# An antibody Fv against the quinol monooxygenase YgiN

The binder covers a surface near the C-terminus of YgiN, a quinol monooxygenase from Flavobacteriaceae. There a helix runs into a loop and then a strand, presenting nonpolar side chains, charged groups and exposed backbone. All structures and binding outcomes here are predictions from modeled complexes, not measurements.

Target: MEKVIIAQISVQASKTEAFLKLAKTMVAQSNAEAGCLQYRLLNEVDKETEFLFHEKYVNAEAIEIHNASEHFLDFVKNITPLLAKEPIIEVF

Starting Fv: VH: EVQLVESGGGLVQPGGSLRLSCAASGFTSNFYQLHWVRQAPGKGLEWVAYIYVILKETDYADSVKGRFTISADTSKNTAYLQMNSLRAEDTAVYYCSRPLFVDGNRPALEYWGQGTLVTVSS VL: DIQMTQSPSSLSASVGDRVTITCRASQAIDDKLAWYQQKPGKAPKLLIYAADNLQSGVPSRFSGSGSGTDFTLTISSLQPEDFATYYCQSYDSSYTFGQGTKVEIK

Structure prediction before any mutation:
């Protein structure tokens, strides 16, 4: 059963350029996963520091593979010091 | 609203083992650290360990390295402190705590549980 | 490991007094210092983070200052509810607490 993830990310005002560099690589690497159907990064209109990942996976196992991947773990580690707030993550 | 509730404290003999639990609620992701801090009766605060839950990244105070193991079960929103080879000097109230989310450089501890007492005595 | 030394270990003061507590780190920690208040039988409460940032819900009579190795917590006008033990903590490279400062009613 297909799964959708919405991740809301708030970035510190001075850190958006650093975040975007890492996030663009993450988008590319996530879209290369066999179980990832869609991985998009969006920015909220007129809110430079507010981002949304819209992700779609073939099933829950594909999410587990994504969450265990080296590119996911590296991304989380490198963006943590850039965040302004705890991310809000919802799975549908 | 964030809530942390410790459990599993009790009386144990030297050389024994005990597992503490920290049940967490009110979090919106696994992007948080969870810490254990202890306080011996009549003494100050001593940091024990942390886990960054999403990465399962851990660190320990030298006084407990090799004896204590911190872990998390994200399906239950619960962290654990497995304490082995307990000594009299491990007697303390054990608090679980979550830092402010300000960066990844071990930020200040904003949320605290009520604590659970561990007594190591013959 | 970083060692944190608080001064004084205890003090007696009256309601309305200005109280100053100092904390010295054994090496520079930039602004990565927190202050906590603890009352008997209770968990610690965060007062100040990043040396001088007041935590939400903490009264404005509390303030922090300093950077590097020398830090100060100030209570501008002591209130009855402020009698407690205060701890500083480094969170640069390690999570070391100071030994505490007990503030008692005179």

Numbering is sequential along each chain. Binder residues are marked VH or VL, and unmarked residues belong to the target. Each round is built on and compared with the working design, the best so far.

## Round 1: VH Thr28 to Ile and Gly104 to Phe

What these larger side chains do to predicted binding is weaken it. VH Thr28, in CDR-H1, hydrogen-bonds to Glu86 and the backbones of Pro87 and Ile89, and rests against Ile88. VH Gly104, in CDR-H3, only grazes Thr80 and Pro81. The variant has no reliable pose, so a lost hydroxyl and added bulk both remain possible causes. Neither swap is kept.

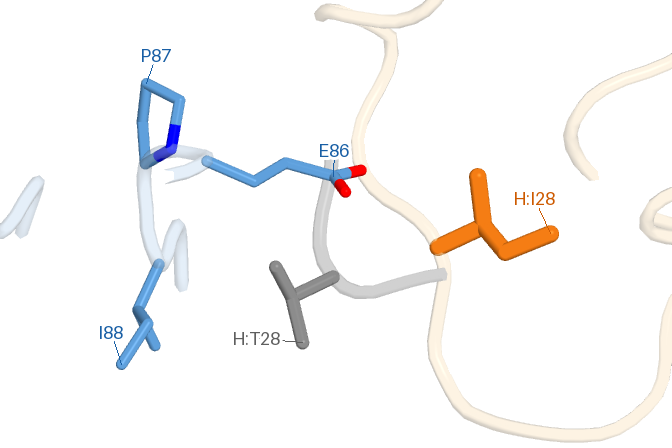
VH Thr28 to Ile beside Glu86, Pro87 and Ile88, with the old side chain gray, the new one orange and target residues blue. Each close-up shows one of several predicted models, with close polar atoms joined by dashes; a bond that most other predictions lack is treated as absent in the text.

## Round 2: VH Ile54 to Phe, Phe101 to Leu and Val102 to Ala

With these swaps, the binder is expected to bind much less strongly. VH Ile54, in CDR-H2, lies against Phe72 and Val76 on the helix. VH Phe101 covers the loop from Leu83 to Glu86, while VH Val102 makes no lasting contact. Leucine may cover that loop poorly, but no dependable pose emerges to show it. All three are dropped.

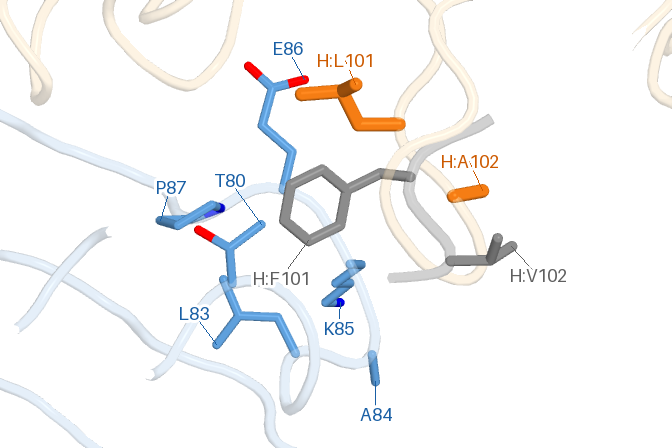
VH Phe101 to Leu and Val102 to Ala near Thr80 and Leu83 through Pro87.

## Round 3: VH Phe31 to Asp and Glu57 to Asp

Relative to the working design, the two aspartates greatly weaken the modeled association and are rejected. VH Phe31 sits among Val76, Leu83, Pro87 and Ile89, and VH Glu57 forms a salt bridge with Lys77. The variant's placement is uncertain, but a charge in that nonpolar patch is probably costly, and a shorter acid may miss the lysine.

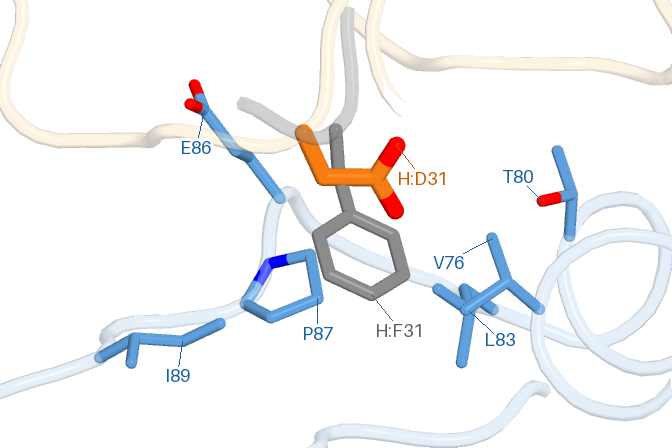
VH Phe31 to Asp, overlaid on the earlier pose, near Val76, Leu83, Pro87 and Ile89.

## Round 4: VH Phe31 to Trp and Phe101 to Trp

The computed effect of the two tryptophans is to strengthen binding greatly. VH Trp31 retains Val76, Leu83 and Pro87 and trades Ile89 for Ile79. VH Trp101 retains Leu83, Lys85 and Glu86 and trades Ala84 for Thr80. The VH Asp103 backbone gains a hydrogen bond to Gln12, while that of VH Thr28 loses one to Glu86. The broader rings plausibly fill the space between helix and loop better. Both enter the working design.

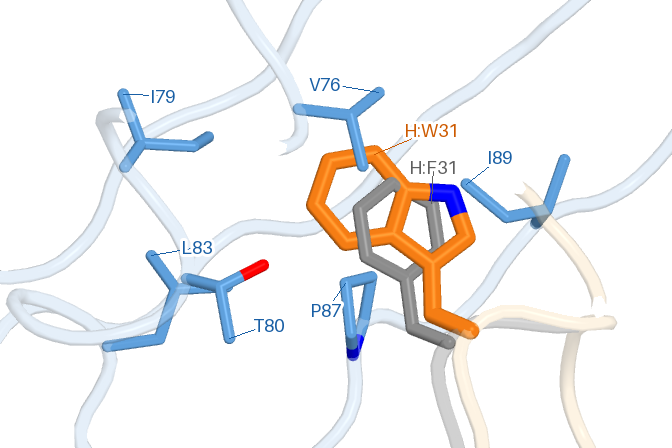
VH Phe31 to Trp among Val76, Ile79, Leu83, Pro87 and Ile89.

## Round 5: VH Trp101 to Phe and Val102 to Leu

Edited this way, the binder is predicted to bind less strongly. VH Phe101 gives up Thr80 for Pro87, and VH Leu102 loses valine's faint touch on Ala84. VH Thr28 regains its bond to Glu86, but the backbone bonds from VH Asp103 to Gln12 and VH Gly104 to Leu83 disappear. CDR-H3 seems less well seated, and the pair is discarded.

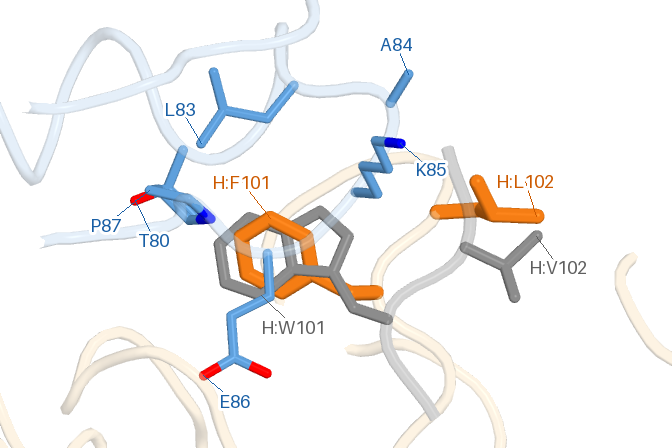
VH Trp101 to Phe and Val102 to Leu near Thr80 and Leu83 through Pro87.

## Round 6: VH Thr28 to Ser, Arg98 to Lys and Glu110 to Ala

Against the working design, this set strengthens the predicted association and is carried forward. VH Ser28 bonds to the Ile89 backbone, without threonine's Pro87 and Ile88 contacts. VH Lys98 preserves the salt bridge to Glu86, and VH position 110 stays clear of the target. VH Trp101 gains a hydrogen bond to the Leu83 backbone, while bonds from VH Ser29 to Glu86 and VH Gly104 to Leu83 lapse. These mixed changes do not clearly explain the gain.

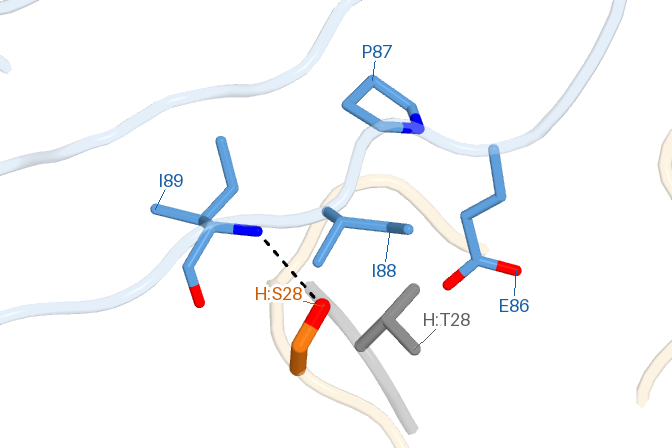
VH Thr28 to Ser alongside Glu86 through Ile89.

## Round 7: VH Phe27 to Met, Ile54 to Gly and Leu55 to Phe

What this trio does to modeled binding is weaken it sharply. VH Phe27 only brushes Glu86, but VH Ile54 and Leu55 together cover Phe72, Leu73, Val76 and Lys77. Glycine removes one nonpolar side chain and phenylalanine reshapes the other, which may spoil the fit to the helix. No convincing pose results, and none is kept.

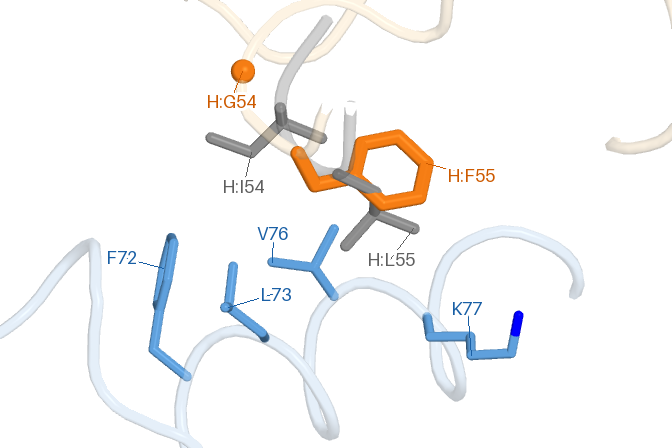
VH Leu55 to Phe and Ile54 to Gly, overlaid on the earlier pose, near Phe72, Leu73, Val76 and Lys77.

## Round 8: VH Ser28 to Met, Trp31 to Ile and Tyr32 to Asn

With CDR-H1 altered like this, the binder is expected to bind far less strongly. Methionine lacks the hydroxyl that VH Ser28 offers the strand, and isoleucine is much smaller than VH Trp31 in the nonpolar patch. VH Tyr32 makes only glancing contact with Glu86. Without a reliable pose, the loss cannot be apportioned. The swaps are dropped.

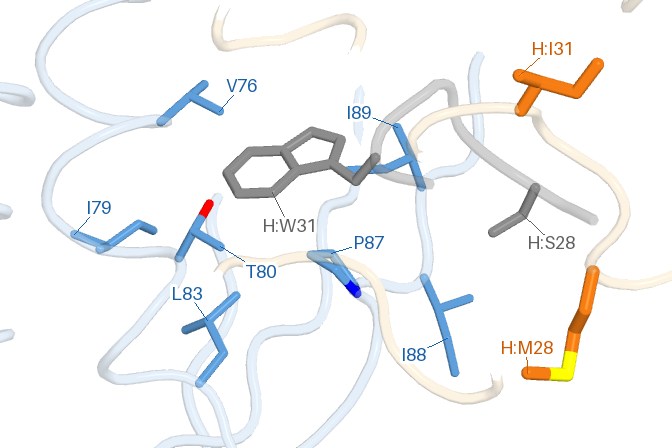
VH Ser28 to Met and Trp31 to Ile, overlaid on the earlier pose, near Val76, Ile79, Leu83 and Pro87 through Ile89.

## Round 9: VH Trp31 to Asp, Tyr32 to Val and Leu55 to Lys

Compared with the working design, these swaps greatly weaken the computed association and are set aside. VH Asp31 again brings charge to the nonpolar patch, VH Val32 removes a peripheral ring, and VH Lys55 puts a positive charge where leucine meets Lys77. Burial and repulsion are plausible penalties, though the pose is unresolved.

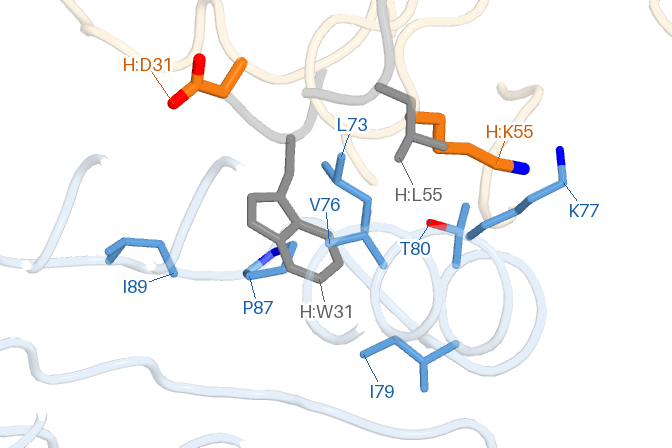
VH Trp31 to Asp and Leu55 to Lys, overlaid on the earlier pose, near Leu73, Val76, Lys77, Ile79 and Pro87.

## Round 10: VH Ile54 to Val, Asp103 to Asn and Gly104 to Pro

The effect of these swaps is to leave predicted binding about as it is. VH Val54 still meets Phe72 and Val76, suggesting that a smaller branched side chain suffices. VH position 103 remains marginal, and VH Pro104 loses only glycine's faint contacts. The working design stands.

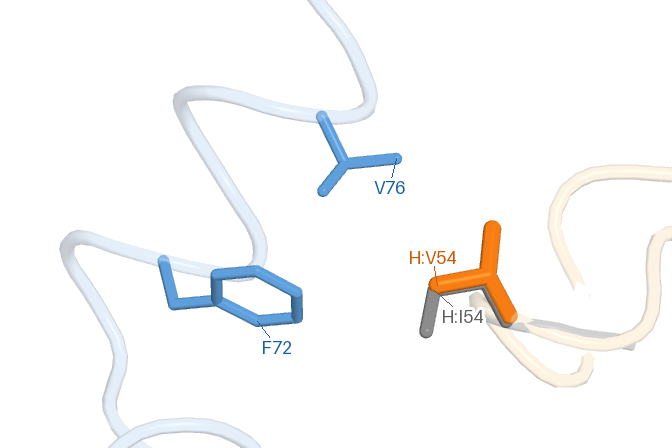
VH Ile54 to Val against Phe72 and Val76.

## Round 11: VH Lys98 to Arg, VH Trp101 to Phe and VL Asp92 to Tyr

So edited, the binder is expected to bind about as strongly. VH Arg98 keeps the Glu86 salt bridge, and VL position 92 stays off the target. VH Phe101 loses Pro87 and the hydrogen bond to Leu83 but adds Ala84. New interactions may compensate: backbone bonds from VH Asp103 to Ala84 and VH Gly104 to Leu83, and a salt bridge from VH Arg106 to Glu86. Nothing is carried forward.

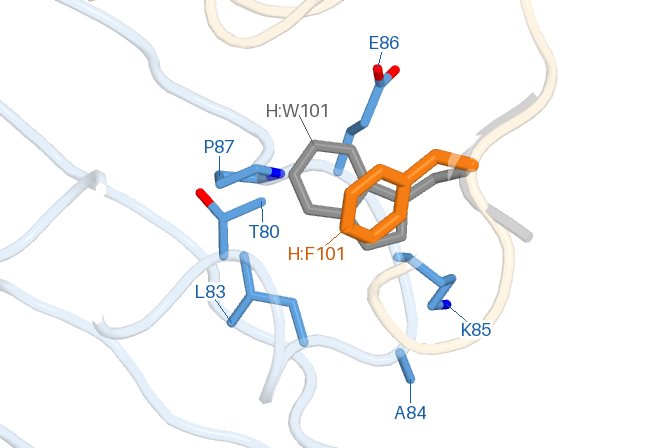
VH Trp101 to Phe near Thr80 and Leu83 through Pro87.

## Round 12: VH Trp31 to Tyr and Trp101 to Phe

Relative to the working design, the smaller rings greatly weaken the modeled association and are rejected. VH Tyr31 reaches Ile89 but loses Ile79 and Leu83. VH Phe101 merely grazes Ala84, and VH Ile54 slips off Val76. Since VH Phe101 is tolerated in round 11, the tyrosine or the combination is the likelier cause.

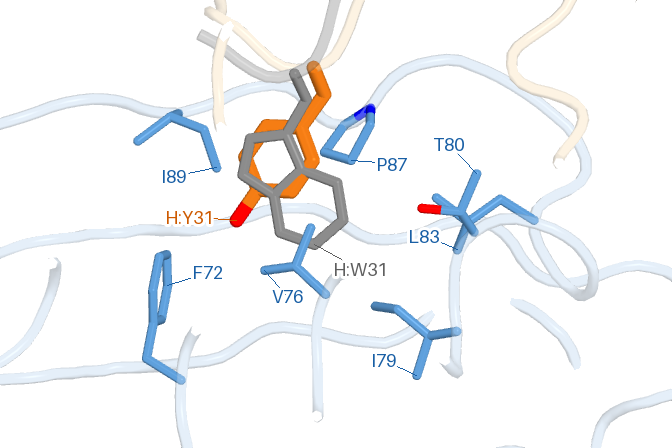
VH Trp31 to Tyr among Val76, Ile79, Leu83, Pro87 and Ile89.

## Round 13: VH Phe27 to Ile, Gln33 to Glu and Pro107 to Asp

What these swaps do to computed binding is strengthen it. None of the new side chains holds a steady target contact, and only VH Phe27 previously brushes Glu86. Yet VH Asp103 and Gly104 gain backbone bonds to Ala84, and VH Arg106 settles against Thr80. The benefit is probably indirect, through the shape of CDR-H3. All three join the working design.

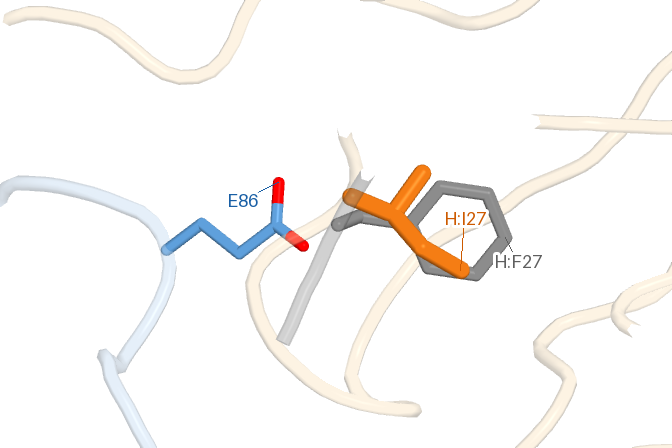
VH Phe27 to Ile near Glu86.

## Round 14: VH Val102 to Tyr and Gly104 to Ile

Given this pair, the binder is predicted to bind much less strongly. VH Tyr102, like valine, only skims Ala84, while VH Ile104 loses glycine's backbone bond to it. VH Trp101 releases Pro87, and VH Arg106 leaves Thr80. Added bulk may keep CDR-H3 from lying close to the target loop. Both are discarded.

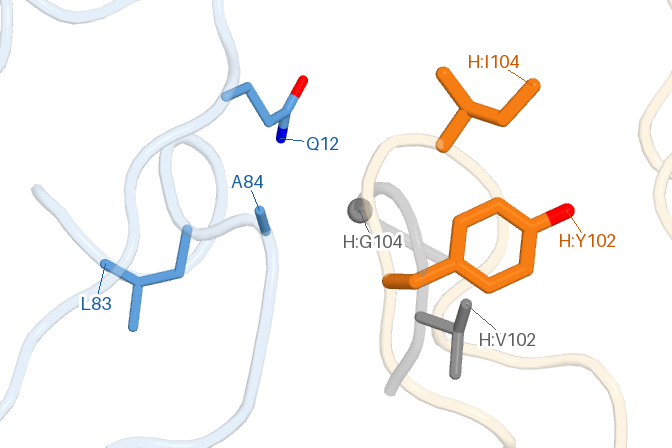
VH Gly104 to Ile and Val102 to Tyr near Gln12, Leu83 and Ala84.

## Round 15: VH Ile54 to Leu, Leu55 to Phe and Arg106 to Tyr

Against the working design, this set sharply weakens the predicted association and is dropped. The helix contacts persist, with VH Leu54 adding Leu73. VH Tyr106 trades Thr80 for a hydrogen bond to Glu86, and VH Gly104 gains a backbone bond to Leu83. However, VH Ser28 loses its hold on Ile88 and Ile89, and VH Ser29 its bond to Pro87. The binder may be shifting away from the strand.

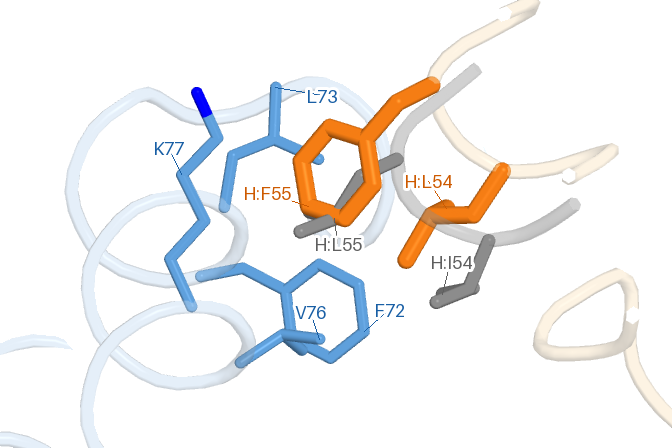
VH Leu55 to Phe and Ile54 to Leu against Phe72, Leu73, Val76 and Lys77.

## Round 16: VH Trp31 to Tyr and Leu55 to Glu

The modeled effect of this pair is to weaken binding greatly. VH Trp31 spans Val76, Ile79, Leu83, Pro87 and Ile89, and VH Leu55 covers Leu73, Val76 and Lys77. Both replacements bring polar groups to largely nonpolar sites, a likely cost, though no trustworthy pose confirms it. Neither is kept.

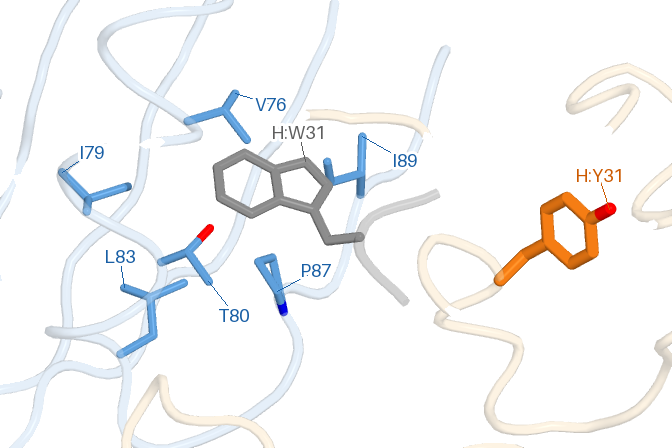
VH Trp31 to Tyr, overlaid on the earlier pose, near Val76, Ile79, Leu83, Pro87 and Ile89.

## The resulting design and what the target favors

The best design combines the swaps of rounds 4, 6 and 13. Its interface is modeled with confidence, and it is predicted to bind far more strongly than the starting Fv.

Final Fv: VH: EVQLVESGGGLVQPGGSLRLSCAASGISSNWYELHWVRQAPGKGLEWVAYIYVILKETDYADSVKGRFTISADTSKNTAYLQMNSLRAEDTAVYYCSKPLWVDGNRDALAYWGQGTLVTVSS VL: DIQMTQSPSSLSASVGDRVTITCRASQAIDDKLAWYQQKPGKAPKLLIYAADNLQSGVPSRFSGSGSGTDFTLTISSLQPEDFATYYCQSYDSSYTFGQGTKVEIK

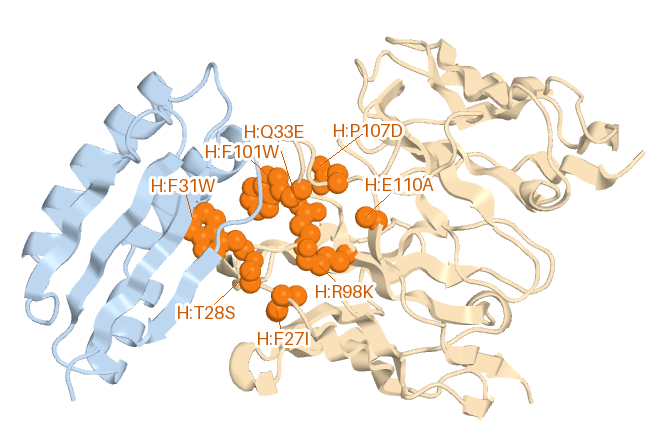
The final complex, with the target pale blue, the binder pale orange and side chains that differ from the start as orange spheres.

The predictions favor tryptophan at VH 31, in the nonpolar patch between helix and strand, and a large aromatic at VH 101, over the loop from Leu83 to Pro87. Tryptophan there also bonds to the Leu83 backbone, though phenylalanine can serve in some settings.

Along the helix, they favor aliphatic side chains: isoleucine or valine at VH 54 and leucine at VH 55. VH Tyr52 hydrogen-bonds to Thr80, and VH Arg106 rests against it. Small hydroxyl-bearing residues at VH 28 and 29 meet the backbone of Pro87 to Ile89, while VH Asp103 and Gly104 pair with the backbone of Ala84. Salt bridges join VH Glu57 to Lys77 and lysine or arginine at VH 98 to Glu86.

The predictions disfavor replacing VH Trp31 with smaller or charged residues, charge or phenylalanine at VH 55, and bulky side chains at VH 28, 102 and 104. Because every swap comes with others, these preferences are inferences from combinations.